# Changing a minibinder against a ProQ/FinO domain

A histidine on one of the target's helices, with a lysine next to it and leucines nearby, marks this site on a ProQ/FinO domain-containing protein from Betaproteobacteria. Every structure and binding outcome here is computed; nothing was measured.

Target sequence: MPNIPQHRDPVLAQLIAAYPAFRDTRPLALGIHKLIMAAHPEIDKGALRKTLQRYTAATKYLKAIAAGGARFGLDGQPAGEITAEQQKQAADSVKERFRKQAEQRREMLKAQEHQTKLNQLVDKFKQR

Starting binder, 64 residues: PSAREIARMGLEALKDWGAPQKDIERAQRLLREAKSDRELKRGIRRLRRKIPGALIEVPNPDSQ

In silico complex, binder last:
């Protein structure tokens, strides 16, 4: 599947393999950890917590929440909805991430421009 | 769900995960001592960092 955001996460890989909700990055039901623990008592609780924390914080998942609609359980059935407040919160988080990326790109370009001007100045003195 | 219900869900999730006792006590204190929706929402926002977003509804507080 093309959607394994962390190849070092065997718990995530297991969930993606087992459940369409994870494979398709569907919004997850509140309390999904209880369903996973019941179905997979062999999964370490600490590892599952870290996996869900990273997975639900990922930009791809936040975009799914920002799109709104239903939440889904492990059985693929709707299990709750995304509130308008959660939808807005996810959209704001995605927007902030893009803003930070654009700012970082501008700073990199400024640093490249300064280096280029320095190199040109050095070359100018060498030609003399 | 209300801010108080969301905070209660957060406490339950912390217990389910076996979170450090200090985080559980922080959530219990929030539920016990918060006197306004604004305090609850601010405290829930802190709890959200420790609880995966799929586990609780987090209200969007006016955090200026």
């Amino acid at each position: 599947m093309p959607n394994i955001p962390q190849h070092r996460d065997p718990v995530l890989a297991q969930l993606i393999a087992a459940y369409p909700a994870f494979r398709d990055t569907r919004p997850l039901a509140l309390g999904i950890h209880k369903l996973i623990m019941a179905a997979h008592p062999e999964i370490d609780k600490g590892a599952l917590r870290k996996t869900l924390q990273r997975y639900t914080a990922a930009t791809k998942y936040l975009k799914a929440i920002a799109a709104g609609g239903a939440r889904f359980g492990l059985d693929g059935q709707p299990a709750g909805e995304i509130t308008a407040e959660q939808q807005k919160q996810a959209a704001d988080s995605v927007k902030e991430r893009f803003r930070k990326q654009a700012e970082q790109r501008r700073e990199m370009l400024k640093a490249q421009e300064h280096q280029t001007k320095l190199n040109q100045l050095v070359d100018k003195f060498k030609q003399r | 769900p209300s801010a108080r219900e969301i905070a209660r869900m957060g406490l339950e999730a912390l217990k389910d995960w076996g979170a450090p006792q200090k985080d559980i006590e922080r959530a219990q204190r929030l539920l016990r001592e918060a006197k306004s929706d604004r305090e609850l929402k601010r405290g829930i926002r802190r709890l959200r960092r420790k609880i995966p977003g799929a586990l609780i509804e987090v209200p969007n507080p006016d955090s200026q």

Each round changes the binder and compares it with the reference, the best design so far, which stays in place unless beaten. Changes come in pairs, so neither partner can take sole credit or blame.

## Round 1

The binder's Trp17, in helix 1, lies against target His33, Met37, Leu48, Arg49 and Leu52, while its loop residue Leu55 meets target Gly31 and His33. What do Trp17Tyr and Leu55Asn do?

Result: The variant ranks far lower, with no reliable placement on the target. A smaller ring and a polar amide probably cover this largely nonpolar surface less well.

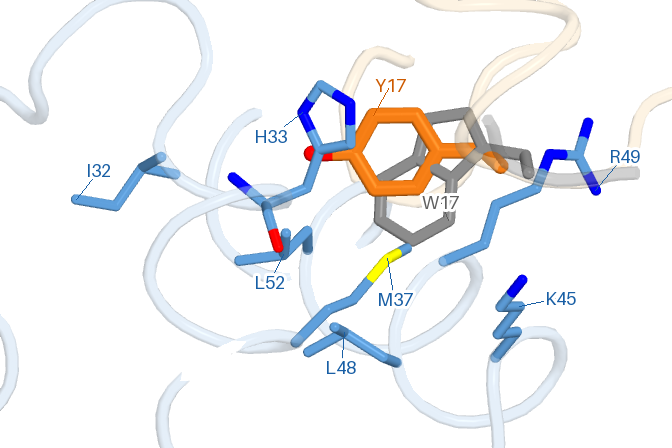
Trp17Tyr overlaid on the reference pose near target His33, Met37 and Leu52, with old side chains gray, new ones orange and target residues blue in all close-ups. In every panel, a dashed line is a polar contact in that particular model; a bond that most other predictions lack is treated as absent in the text.

## Round 2

Ala13 in helix 1 grazes target His33, and Glu57 in the loop rests on target Gln86. How do Ala13Ser and Glu57Asp fare?

Result: Predicted affinity is lower, and the binding position becomes uncertain. Aspartate keeps the charge but may lack the reach, while serine is less favorable in a helix than alanine.

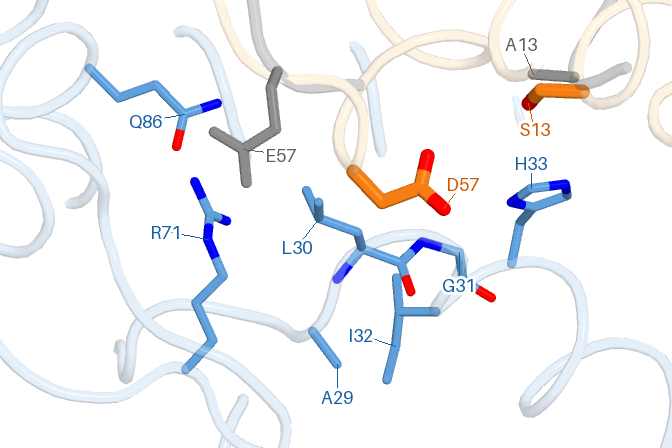
Glu57Asp and Ala13Ser on the reference pose, near target Leu30, His33 and Gln86.

## Round 3

Arg48 in the binder's helix 3 has no lasting target contact, and Glu57 meets target Gln86. What follows from Arg48Leu and Glu57Arg?

Result: This is a much poorer predicted binder, without a dependable pose. Reversing the charge at 57 may be unfavorable beside a target rich in lysine and arginine.

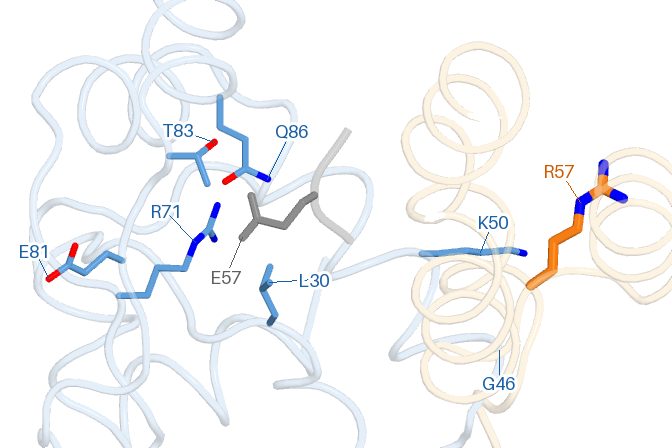
Glu57Arg on the reference pose, near target Leu30, Arg71 and Gln86.

## Round 4

Neither Gly18 nor Ile51, both in loops, touches the target consistently. What is the effect of Gly18Ser and Ile51Leu?

Result: The predicted effect is positive, and both changes enter the reference. Ser18 meets target Lys45 and forms a backbone hydrogen bond with target Arg49, while Leu51 brushes target Gln53.

The binder also shifts. Its Ala54 gains contact with target Tyr61 and a backbone hydrogen bond to target Arg71, and its Leu55 reaches target Leu28. Binder Met9, Asp16 and Trp17 give up packing against target Leu30, His33 and Met37, respectively. The new seating may matter more than either side chain.

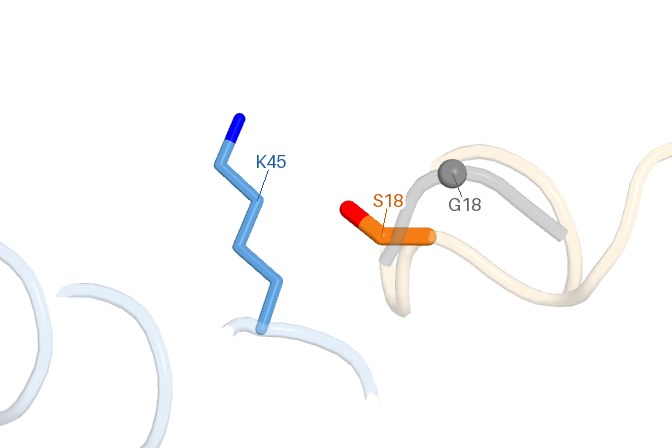
Gly18Ser beside target Lys45.

## Round 5

Asp16 in helix 1 hydrogen-bonds to target His33 and forms a salt bridge with target Lys34. Ala54 in the loop meets target Tyr61 and Arg71. How do Asp16Glu and Ala54Pro compare?

Result: The pair ranks higher and becomes the reference. Glu16 keeps the salt bridge and a backbone bond to His33 and lies against both residues, though its other hydrogen bond to His33 goes, as does binder Ser18's bond to target Arg49. Pro54 retains alanine's contacts and adds target Thr56. Its ring plausibly stiffens the loop while offering more nonpolar surface.

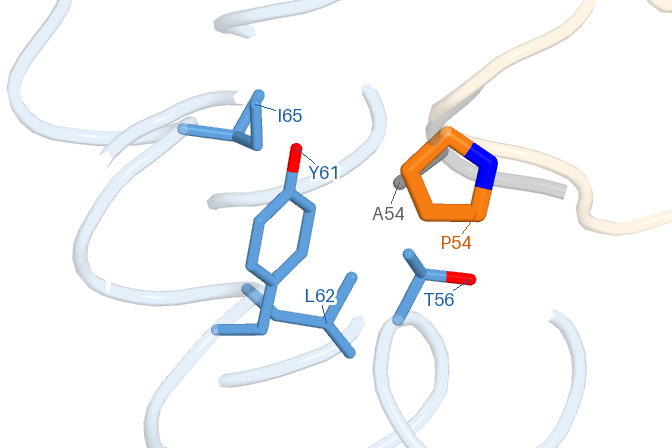
Ala54Pro with target Thr56, Tyr61, Leu62 and Ile65.

## Round 6

In the binder's loop, Leu51 skims target Gln53, and Glu57 now lies against target Leu30. What happens with Leu51Asp and Glu57Ser?

Result: Predicted affinity falls sharply, and no convincing pose emerges. Serine may be too short to cover Leu30, and a charge at 51 could disturb the loop.

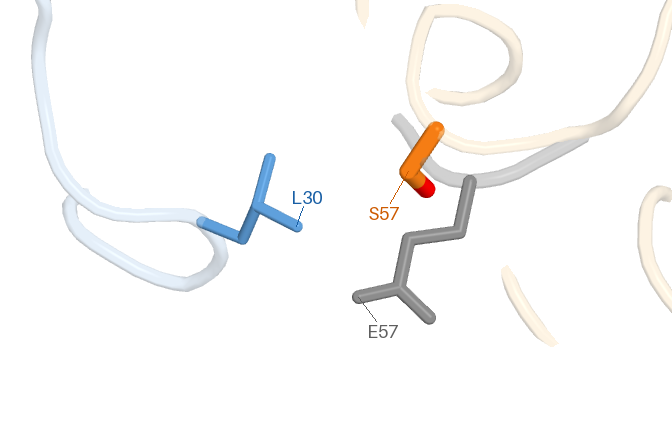
Glu57Ser on the reference pose, beside target Leu30.

## Round 7

Ala3 in helix 1 and Gly53 in the loop currently have no stable target contacts. What comes of Ala3Gln and Gly53Ala?

Result: The variant is a better predicted binder, so both changes are carried forward. Neither new residue engages the target steadily, and the contacts leave the gain unexplained. Alanine might restrict the loop's flexibility.

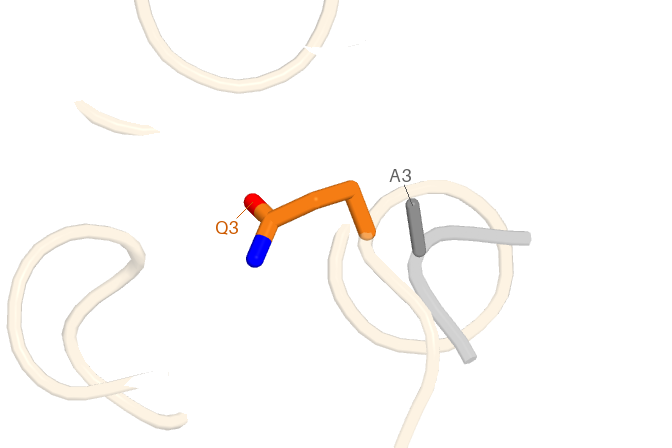
Ala3Gln, with no target residue near enough to draw.

## Round 8

The binder's Arg49, in helix 3, makes a backbone hydrogen bond with target Gln53. Its Leu55 now nestles among target Leu28, Leu52 and Thr56. How do Arg49Gln and Leu55Lys perform?

Result: They are predicted to destabilize the complex greatly, leaving its arrangement unresolved. Lysine would bring a charge between leucines, a likely cost.

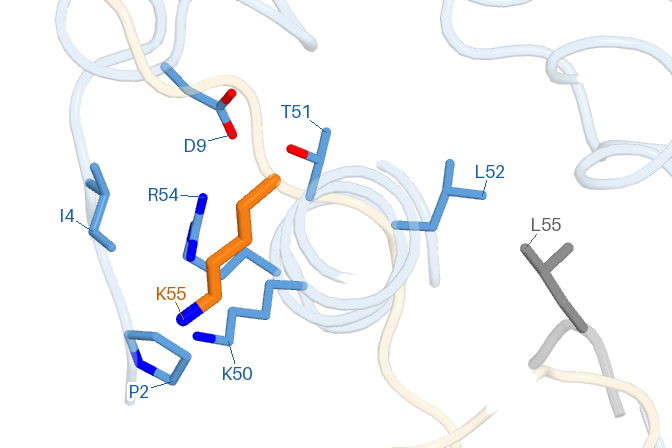
Leu55Lys overlaid on the reference pose, with target Lys50, Thr51, Leu52 and Arg54 among the residues drawn.

## Round 9

Glu16 forms a salt bridge with target Lys34, and Leu55 contacts target Leu28, Leu52 and Thr56. What do Glu16Val and Leu55Gly do?

Result: The predicted effect is strongly negative, with no trustworthy pose. Valine cannot pair with lysine's charge and glycine has no side chain to pack, so either could be responsible.

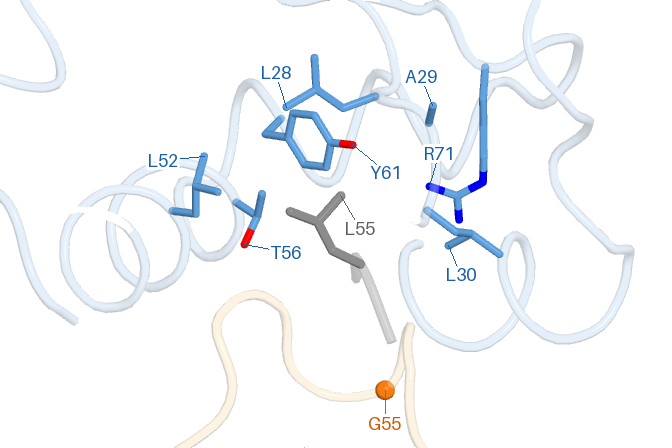
Leu55Gly on the reference pose, near target Leu28, Leu52 and Thr56.

## Round 10

Glu16 lies against target Lys34 and pairs with its charge, while Glu25 in helix 2 has no regular target contact. How do Glu16Asp and Glu25Arg fare?

Result: Predicted affinity is higher, and this becomes the reference. Asp16 keeps the salt bridge and restores hydrogen bonding to target His33, although binder Pro52 loses touch with target Leu52. Arg25 has no steady partner on the target.

The shorter acid may fit the histidine and lysine more neatly. The opposite swap also belonged to an improvement in round 5, however, so the accompanying changes could account for either gain.

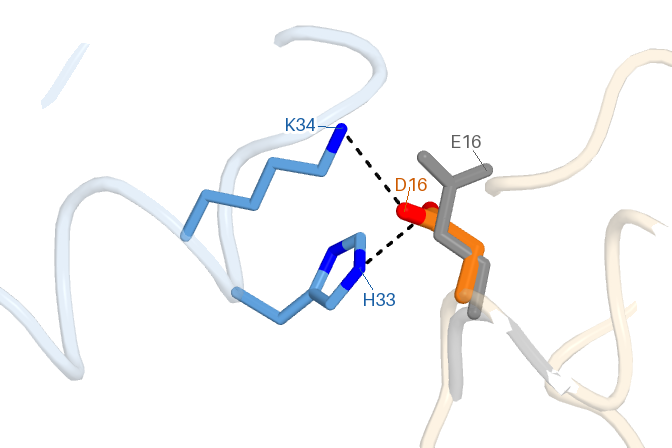
Glu16Asp with target His33 and Lys34.

## Round 11

Asp16 bonds to target His33 and Lys34, and Pro20, in a loop, lightly touches target Arg49. What follows from Asp16Tyr and Pro20Ile?

Result: The design ranks far lower and cannot be placed with confidence. Tyrosine, like valine earlier, lacks the charge for a salt bridge, and losing proline may loosen the turn.

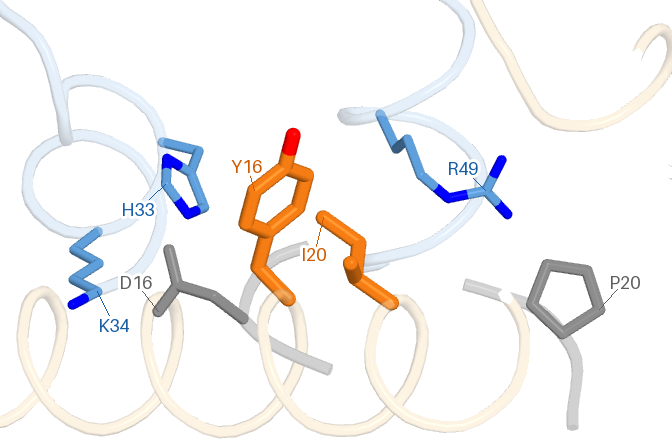
Asp16Tyr and Pro20Ile on the reference pose, near target His33, Lys34 and Arg49.

## Round 12

Leu51 makes glancing contact with target Gln53, and Pro59, farther along the loop, has no persistent contact. What is the effect of Leu51Met and Pro59Phe?

Result: A much poorer predicted binder emerges, its pose uncertain. Such sparse contacts do not explain the drop, though both residues may help shape the loop.

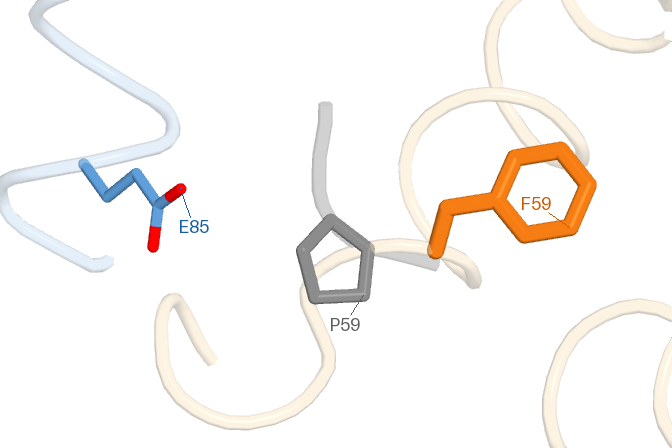
Pro59Phe on the reference pose, near target Glu85.

## Round 13

The loop's Pro52 rests against target Gln53, and Glu57 against target Leu30. How do Pro52Ser and Glu57Ala compare?

Result: Predicted affinity is far lower, with no well-defined complex. Serine may relax the loop, and alanine may fall short of Leu30. Aspartate, arginine, serine and alanine at 57 have all appeared in losing pairs, suggesting that glutamate's length and charge both help.

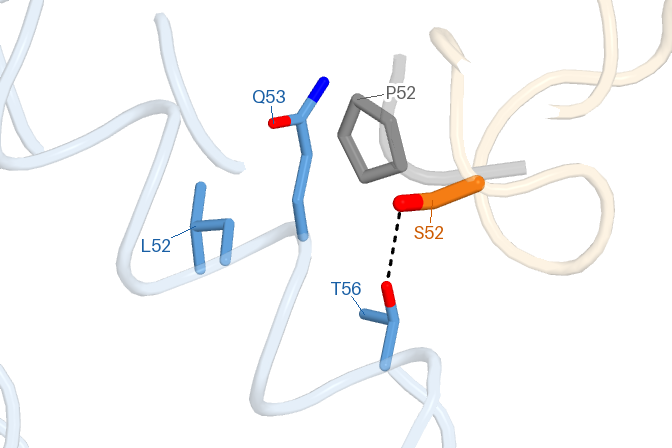
Pro52Ser with target Leu52, Gln53 and Thr56.

## Round 14

Ser18 touches target Lys45, while Lys50 in the binder's helix 3 brushes target Arg49 and Gln53. What happens with Ser18Gly and Lys50Arg?

Result: The pair is predicted to destabilize the complex considerably. Gly18 makes a backbone hydrogen bond to target Arg49 but leaves Lys45, and Arg50 only grazes Gln53. Binder Leu55 gains target Ile32, yet hydrogen bonds disappear between binder Asp16 and target His33, binder Trp17 and target Arg49, and binder Ser63 and target Glu85. Together with round 4, this suggests that serine helps seat the neighboring residues.

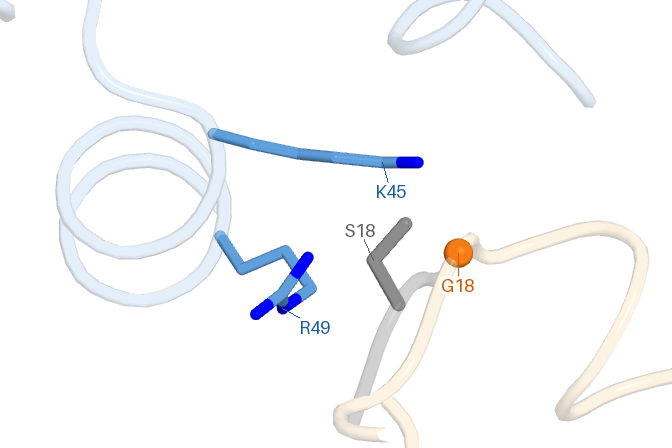
Ser18Gly with target Lys45 and Arg49.

## Round 15

Arg48 now just reaches target Gln89, and Pro59 has no steady contact. What comes of Arg48Ala and Pro59His?

Result: The predicted effect is heavily negative, and no pose is reliable. Little direct contact is at stake, so the cause may lie in the binder's own structure.

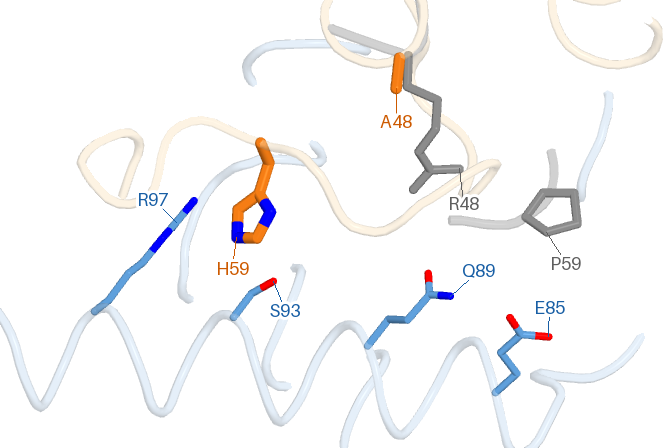
Pro59His and Arg48Ala on the reference pose, near target Glu85, Gln89 and Arg97.

## Round 16

The binder's Arg49 has a backbone hydrogen bond with target Gln53, while Pro59 has no consistent partner. How do Arg49Tyr and Pro59Glu perform?

Result: The variant ranks far lower. Neither new residue holds a target contact, and the binder shifts. Its Trp17, Lys50 and Leu55 gain target Leu48, Gln53 and His33, respectively, but its Pro54 loses target Tyr61 and Arg71, and Leu55 leaves target Leu28. This undoes contacts like those gained in round 4, which probably explains the decline.

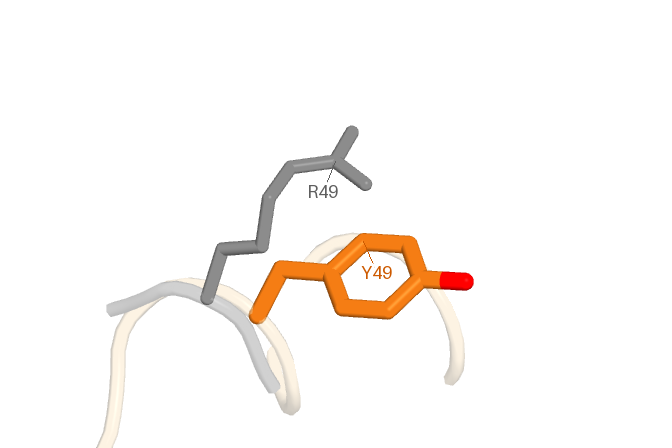
Arg49Tyr, with no target residue close enough to show.

## What this target wants

The best design comes from round 10 and ranks far higher than the start, with a confidently predicted interface. It carries Ala3Gln, Gly18Ser, Glu25Arg, Ile51Leu, Gly53Ala and Ala54Pro.

Final binder: PSQREIARMGLEALKDWSAPQKDIRRAQRLLREAKSDRELKRGIRRLRRKLPAPLIEVPNPDSQ

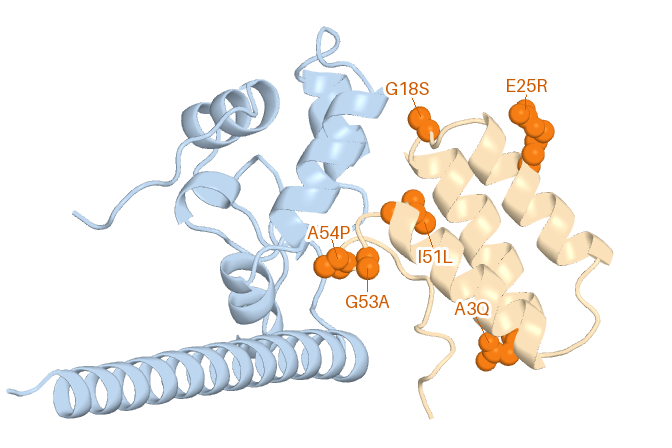
The final complex, with the target pale blue, the binder pale orange and side chains that differ from the start as orange spheres.

Around the end of helix 1, the predictions favor an acid at 16 for target His33 and Lys34, tryptophan at 17 against target His33, Arg49 and Leu52, and serine at 18 beside target Lys45.

In the loop after helix 3, they favor proline at 54 against target Thr56 and Tyr61, with a backbone bond to target Arg71. Leucine suits 55, among target Leu28, Leu52 and Thr56, and glutamate suits 57, over target Leu30. Binder Arg49 and Pro52 hold target Gln53, while binder Ser63 hydrogen-bonds to target Glu85 and Gln89.

With the caution that no change is tested alone, the predictions argue against an uncharged residue at 16, a smaller ring at 17, a polar or missing side chain at 55, and replacing Glu57. They also favor keeping binder Arg48, Leu51 and Pro59, whose scant target contacts may understate their role in shaping the binder.